The target is the ATP-dependent Clp protease ATP-binding subunit ClpC from Amycolatopsis marina.

Target sequence: MLEILTDQARRAFVLAEEYASSLNHPYIGTEHVLVGLLDEGGTAACALESLGAGESTIRSGIEEIIGRGEPRTTSAAPWTKRTERVVRLAKAAAADEGREFVGTPHLLLGLLSDDDDAGVAVRVLGSLGVTKDAVQAALAA

Starting minibinder sequence: QEEREEERERALRFFNEALDIFLDALLNAGDDEESRKAFQAAREAYRELLRAYREAERKAKAQ

Folding the sequences together gives this model.
């Protein structure tokens, strides 16, 4: 009950916030979580990189779709509803593996398990051919 | 510089604790009014401590 995320997953969320701030976005979306996973450089990043979805490619795809916001008074950035749903899906993925804690591979699987394919992260990964099945295979290797 | 880094580290610890509370509420929230109020409170605390961490990080990066 005390800890839900592994240290790596926790760091990925800090990096996601830093990325959103760097783009002047007043929210934490799935696209920011995806970049946070790549910046953290752990298990999810390795899987993505093995599939050709490296950080520079992903950042370019995200920024092409959503751009930068206007500089403004910085305030705490709330998570989008999609980001909240992805975390619930990541918890389910961890449970399916018999894990107590949500790690970066579970967050990545959560991003790809969302039935709504309008999210920016899913759109970018889809444009690169990165599917849930491909990620599962990369994580198993 | 050292004092700014210590403040950044302390703010990061508070943010991590608030993130845990927020995630617990997100994943385990019930349907009742008490649960909804707890989730809203955890969300607000998370936002306040995220704001504090961002400010401490900005100060630590200042030349």
């Amino acid at each position: 009950m005390l800890e839900i995320l592994t240290d790596q997953a926790r760091r990925a969320f800090v990096l996601a916030e830093e990325y959103a701030s760097s783009l002047n976005h007043p929210y934490i979306g799935t696209e920011h979580v995806l970049v946070g996973l790549l910046d953290e450089g752990g298990t999810a990043a390795c899987a993505l990189e093995s599939l050709g979805a490296g950080e520079s490619t992903i950042r370019s795809g995200i920024e092409e779709i959503i751009g930068r916001g206007e500089p403004r008074t910085t305030s705490a950035a709330p998570w989008t509803k999609r980001t909240e749903r992805v975390v619930r899906l990541a918890k389910a993925a961890a449970a399916d593996e018999g894990r107590e804690f949500v790690g970066t591979p579970h967050l990545l699987l959560g991003l790809l398990s969302d039935d709504d394919d309008a999210g920016v992260a899913v759109r970018v990964l889809g444009s690169l051919g990165v599917t849930k099945d491909a990620v599962q295979a990369a994580l198993a290797a | 510089q050292e004092e700014r880094e210590e403040e950044r580290e302390r703010a990061l610890r508070f943010f991590n604790e608030a993130l845990d509370i927020f995630l617990d509420a997100l994943l385990n929230a019930g349907d009742d009014e008490e649960s909804r109020k707890a989730f809203q409170a955890a969300r607000e605390a998370y936002r306040e401590l995220l704001r504090a961490y961002r400010e401490a990080e900005r100060k630590a990066k200042a030349q």

All structures and binding outcomes described here are computed predictions, and none comes from an experiment.

The first candidate carries E6R and is level with the starting design by the score. Neither glutamate nor arginine at this position in the binder's first helix keeps contact with the target, which probably explains why the charge reversal is tolerated. The starting sequence remains the working design.

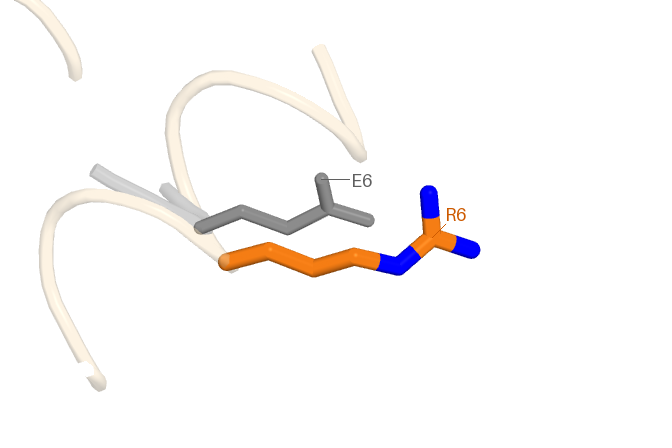
Substitution E6R, with the old side chain in gray and the new one in orange; target residues, blue in the close-ups, are too distant to appear here. Dashes in these pictures mark polar contacts in a single prediction; only those that persist from model to model count as bonds in the text.

With L27R, predicted affinity falls. Leu27, in the binder's first helix, lies against target Ile4, Val87, Arg88 and Lys91, whereas the arginine variant cannot be placed reliably on the target. A plausible cause is that a positive charge replaces nonpolar packing beside two basic residues. Leu27 is retained.

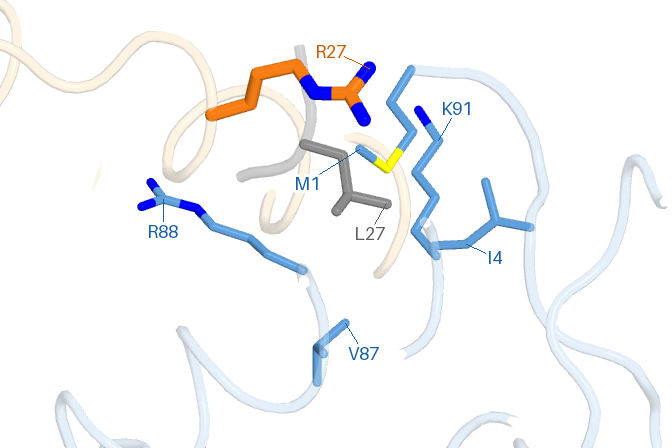
Substitution L27R with target Met1, Ile4, Val87, Arg88 and Lys91.

The candidate combining F15L and E48Q is superior by the score and becomes the working design. Binder Phe15 rests on target Val14, which the smaller leucine only grazes, and position 48 in the second helix has no lasting contact in either form. Binder Arg47 gains packing against target Pro78, while binder Tyr46 loses its hydrogen bond to target Trp79. These shifts do not clearly explain the gain, and neither substitution can be credited alone.

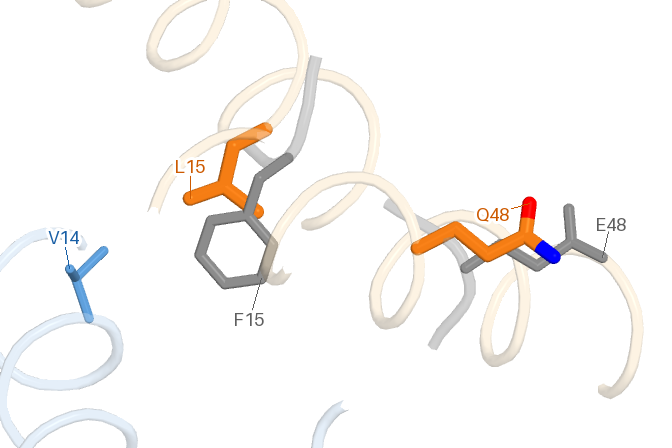
Substitutions F15L and E48Q with target Val14.

F22Y and D24N, both in the first helix, raise predicted affinity and are carried forward. Binder Tyr22 keeps the ring contact with target Trp79, and now also packs against target Glu84 and hydrogen bonds to it. Binder Asp24 only brushes target Ile4, but Asn24 lies against target Leu2 and hydrogen bonds to its backbone. Binder Asp20 also gains contact with target Glu3. Each substitution adds a hydrogen bond donor, and either or both may account for the gain.

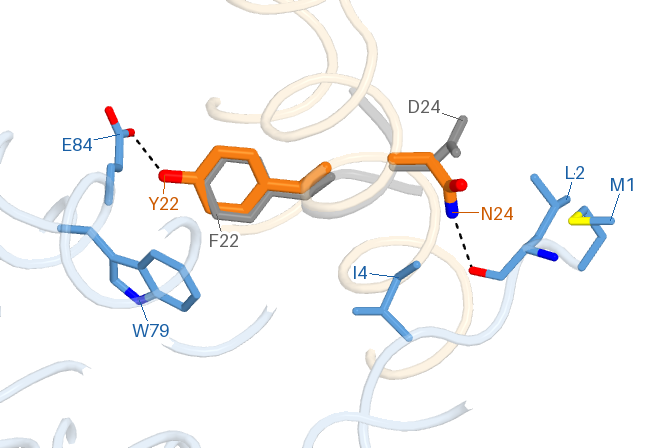
Substitutions F22Y and D24N with target Met1, Leu2, Ile4, Trp79 and Glu84.

R43L with L50M, both in the second helix, is far inferior by the score and is discarded. Binder Arg43, although close to the like charge of target Lys81, forms a salt bridge with target Glu84, and leucine makes no persistent contact in its place. Binder Met50 touches target Glu17 and Ala76, as Leu50 does. Among other shifts, binder Tyr46 loses its packing on target Trp79. The missing salt bridge is the likeliest cause, although this pair alone cannot establish it.

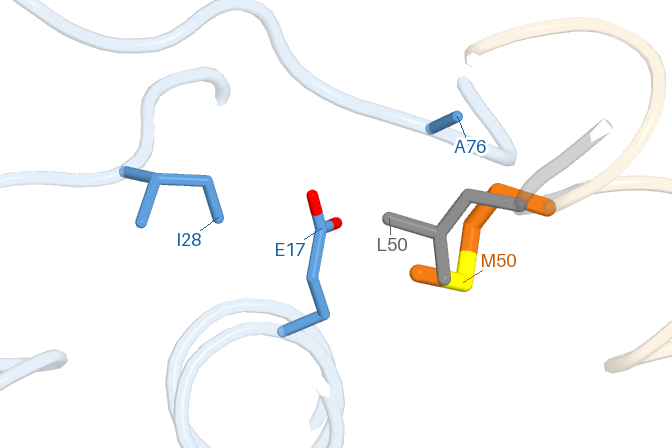
Substitution L50M with target Glu17, Ile28 and Ala76.

Predicted affinity falls sharply with D20W and L26K, and the working design is unchanged. In the first helix, binder Asp20 forms a salt bridge with target Arg10, and binder Leu26 sits against target Glu84, Val87 and Arg88. The variant has no dependable binding pose. Either exchanging a charge partner for a bulky ring or putting a charge into a packed site could be responsible.

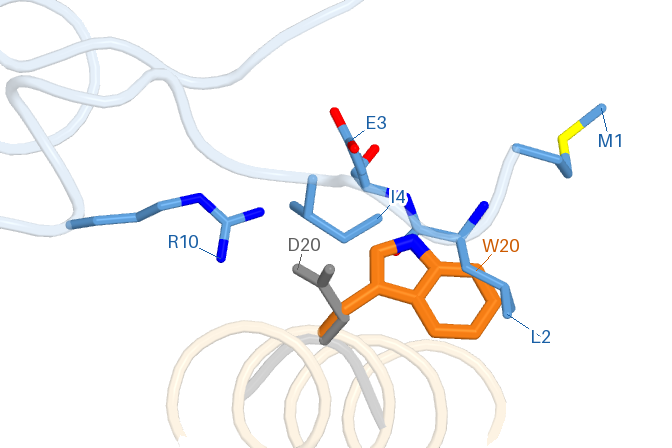
Substitution D20W, overlaid on the earlier design's pose, with target Met1, Leu2, Glu3, Ile4 and Arg10.

F39Y leaves predicted affinity about the same. Phe39, in the binder's second helix, hardly reaches target Glu84, whereas tyrosine packs against it and hydrogen bonds to both it and target Lys81. Two backbone hydrogen bonds appear elsewhere, but binder Leu26 loses contact with target Val87. The new polar contacts may merely replace interactions with water, and the substitution is not adopted.

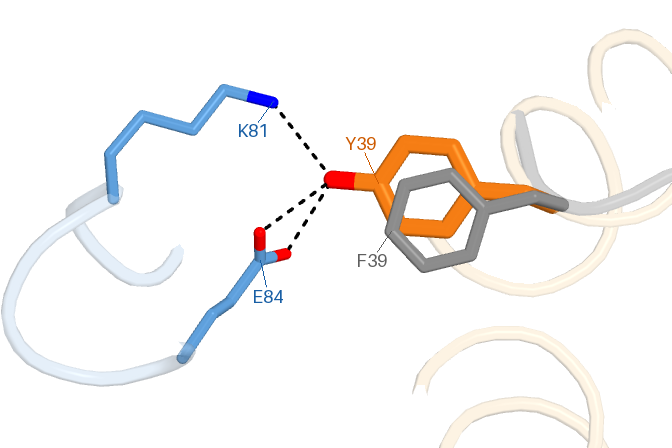
Substitution F39Y with target Lys81 and Glu84.

The candidate with Y22L and L27W is markedly inferior by the score and is set aside. The contacts of binder Tyr22 with target Trp79 and Glu84, and of binder Leu27 with target Ile4, Arg88 and Lys91, give way to an uncertain pose. Leucine lacks the ring and hydroxyl of Tyr22, and tryptophan may be too large for position 27, but their effects cannot be separated.

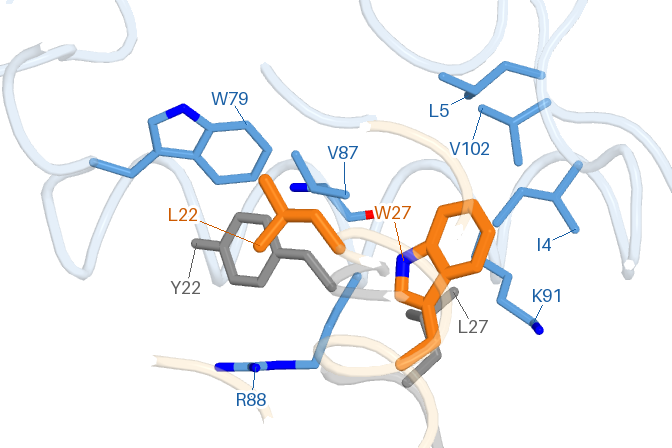
Substitutions Y22L and L27W with target Ile4, Leu5, Trp79, Val87, Arg88, Lys91 and Val102.

D20E together with L27R produces a large fall in predicted affinity, and neither is kept. Glutamate preserves the charge with which binder Asp20 pairs with target Arg10, yet no reliable pose emerges. Because L27R has already disrupted the starting design by itself, this result says little about the longer acid at position 20.

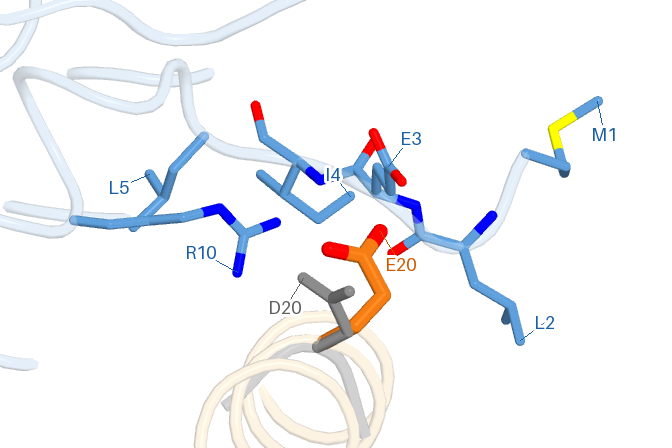
Substitution D20E, overlaid on the earlier design's pose, with target Met1, Leu2, Glu3, Ile4, Leu5 and Arg10.

Pairing D20K with Y22F gives a candidate that is far inferior by the score, so the working design stands. Its placement on the target is unresolved. Lysine puts a positive charge where binder Asp20 pairs with target Arg10, and phenylalanine removes the hydroxyl that bonds to target Glu84. Earlier designs dock with Phe22, which makes the charge reversal the stronger suspect.

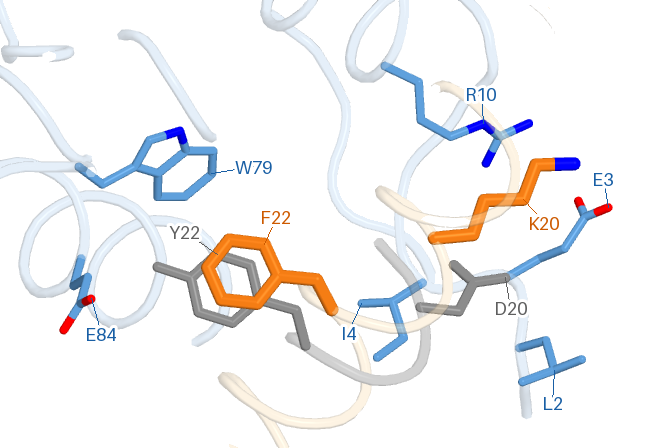
Substitutions D20K and Y22F with target Leu2, Glu3, Ile4, Arg10, Trp79 and Glu84.

With L50M alone, predicted affinity rises, and this candidate becomes the working design. Binder Met50 keeps the leucine's contacts with target Glu17 and Ala76 and also reaches target Val14, although binder Asn24 loses its packing on target Leu2. The longer, flexible nonpolar side chain appears to fill this site better. The result also points to R43L as the cause of the earlier paired loss.

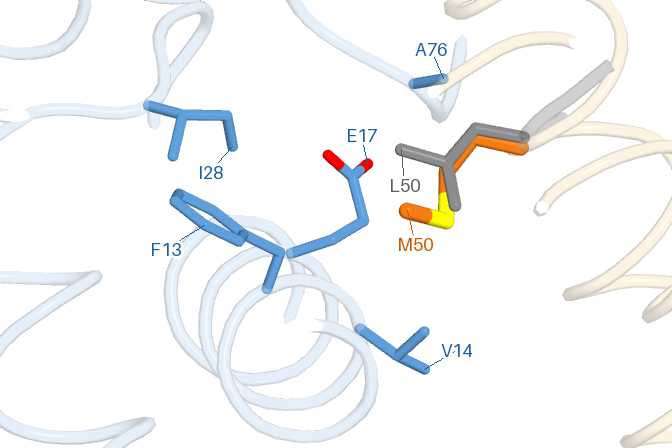
Substitution L50M with target Phe13, Val14, Glu17, Ile28 and Ala76.

I21V with K61R is comparable to the working design by the score and is not carried forward. In the binder's first helix, valine touches target Met1 just as isoleucine does, while position 61 near the end of the second helix makes no regular contact. Binder Asn24 regains its packing on target Leu2 without evident benefit.

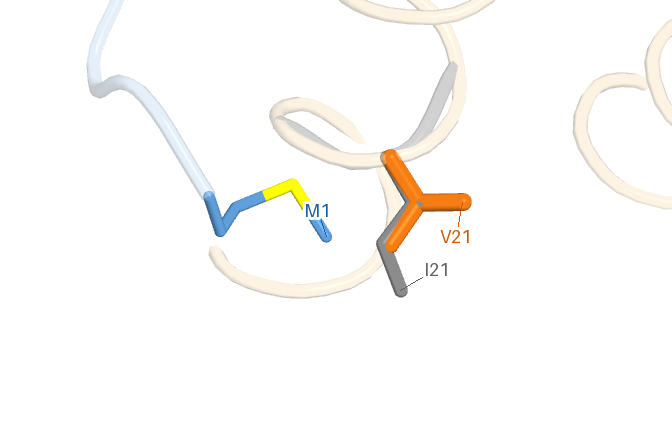
Substitution I21V with target Met1.

Y22V and L27I lower predicted affinity steeply and are discarded. The model no longer settles on a pose. Valine cannot supply the ring that binder Tyr22 lays on target Trp79 or its hydrogen bond to target Glu84. Isoleucine branches closer to the backbone than binder Leu27 and may fit less well against target Ile4. Both new residues also favor helices less than leucine does, but the individual contributions are unknown.

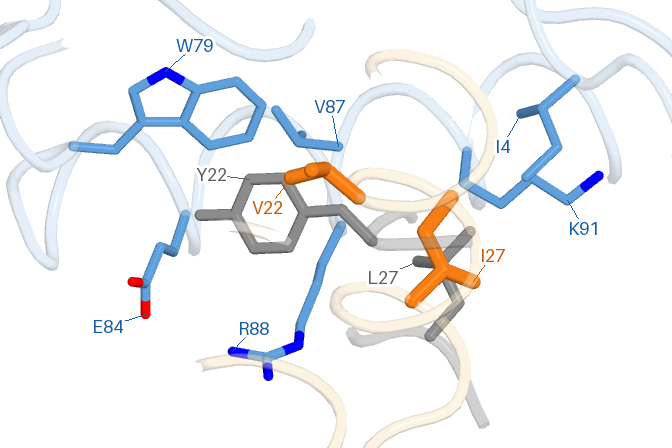
Substitutions Y22V and L27I with target Ile4, Trp79, Glu84, Val87, Arg88 and Lys91.

L27R, now applied alone to the current working design, is far inferior by the score. The packing of binder Leu27 against target Ile4, Arg88 and Lys91 again gives way to an unreliable pose. The intervening gains evidently do not offset an arginine at this basic patch, and leucine stays.

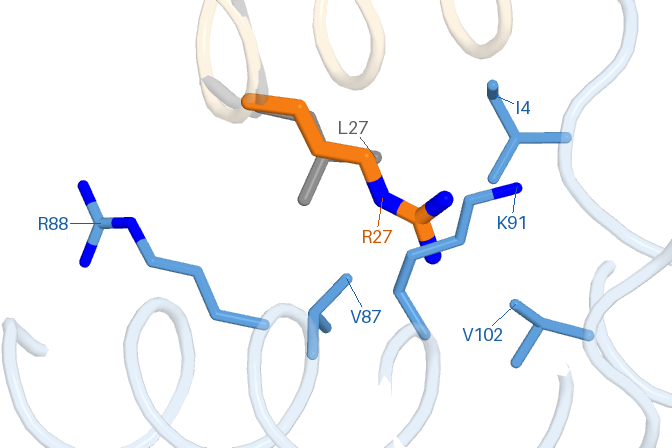
Substitution L27R, overlaid on the earlier design's pose, with target Ile4, Val87, Arg88, Lys91 and Val102.

For I21L with M50Q, predicted affinity falls substantially, and the pair is dropped. Binder Leu21 keeps only a marginal contact with target Met1. Binder Gln50 still touches target Glu17 and adds a hydrogen bond to the backbone of target Ala77, but loses methionine's contacts with target Val14 and Ala76. Among other rearrangements, binder Asp20 loses its packing on target Met1 and Glu3. Reduced nonpolar contact at either site may outweigh the new polar interactions.

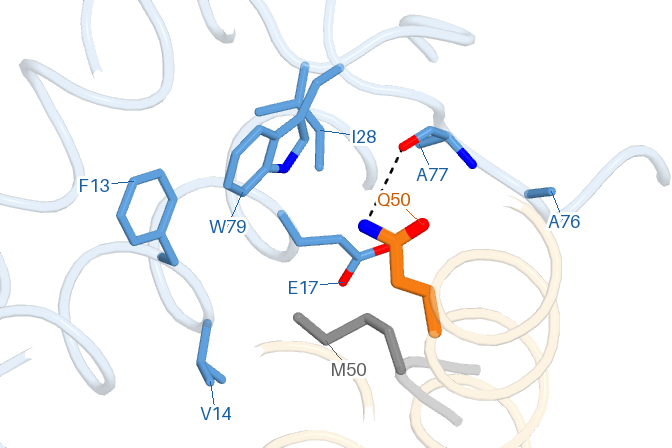
Substitution M50Q with target Phe13, Val14, Glu17, Ile28, Ala76, Ala77 and Trp79.

I21V combined with R47Q makes no appreciable difference to predicted affinity, and the working design is kept. Binder Val21 again maintains contact with target Met1. In the second helix, binder Gln47 lacks the arginine's hydrogen bond to the backbone of target Ala76 but still lies along target Ala77 and Pro78. That bond and the positive charge therefore seem dispensable.

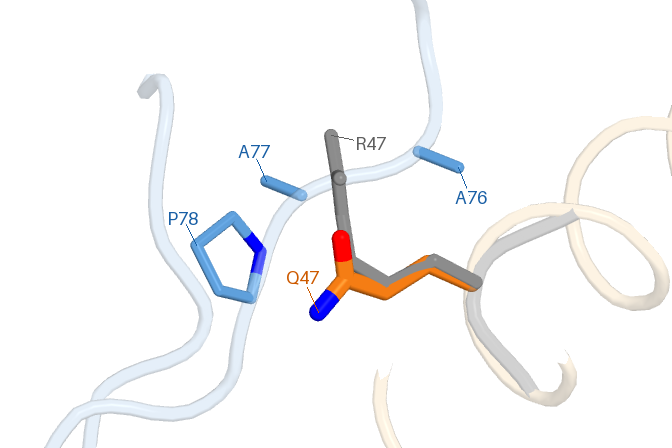
Substitution R47Q with target Ala76, Ala77 and Pro78.

The E3R candidate is on a par with the working design by the score and is not adopted. Position 3, at the start of the binder's first helix, has no sustained target contact with either charge, consistent with the lack of effect.

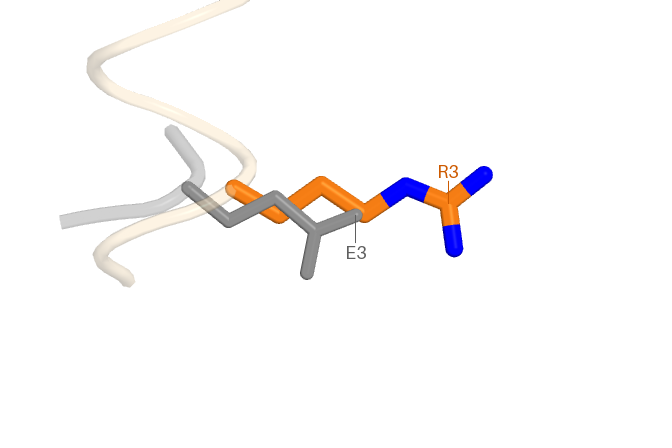
Substitution E3R, with no target residue near enough to be drawn.

The best design carries F15L, F22Y, D24N, E48Q and L50M. It is far superior to the starting design by the score, and its interface is predicted with confidence.

Final sequence: QEEREEERERALRFLNEALDIYLNALLNAGDDEESRKAFQAAREAYRQLMRAYREAERKAKAQ

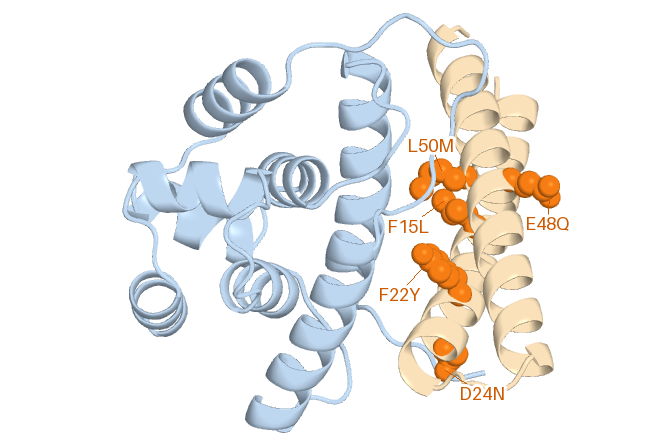
The final complex, with the target in pale blue, the binder in pale orange and the side chains that differ from the start as orange spheres.

The predictions favor a two-helix binder with a largely nonpolar contact face supported by a few polar pairs. On the binder's first helix, Leu19, Tyr22 and Leu23 gather around target Trp79, Leu26 covers target Val87, and Leu27 meets target Ile4, Arg88 and Lys91. Binder Tyr22 and Asn24 donate hydrogen bonds to target Glu84 and the Leu2 backbone, and binder Asp20 provides an acid for target Arg10. Support for these three choices comes only from paired substitutions. Isoleucine or valine suits binder position 21 beside target Met1.

On the second helix, the predictions favor methionine at position 50, against target Val14, Glu17 and Ala76, and arginine at position 43, paired with target Glu84. Binder Tyr46 on target Trp79 and the salt bridge from binder Arg54 to target Glu17 also contribute contacts, though neither residue is varied here.

The clearest things to avoid in the binder are arginine at position 27 and replacement of Arg43 with leucine. Paired substitutions also argue, less firmly, against a bulky or basic residue at 20, a nonaromatic residue at 22, lysine at 26, tryptophan or isoleucine at 27 and glutamine at 50. Substitutions away from the interface generally offer little, and extra hydrogen bonds do not by themselves ensure higher predicted affinity.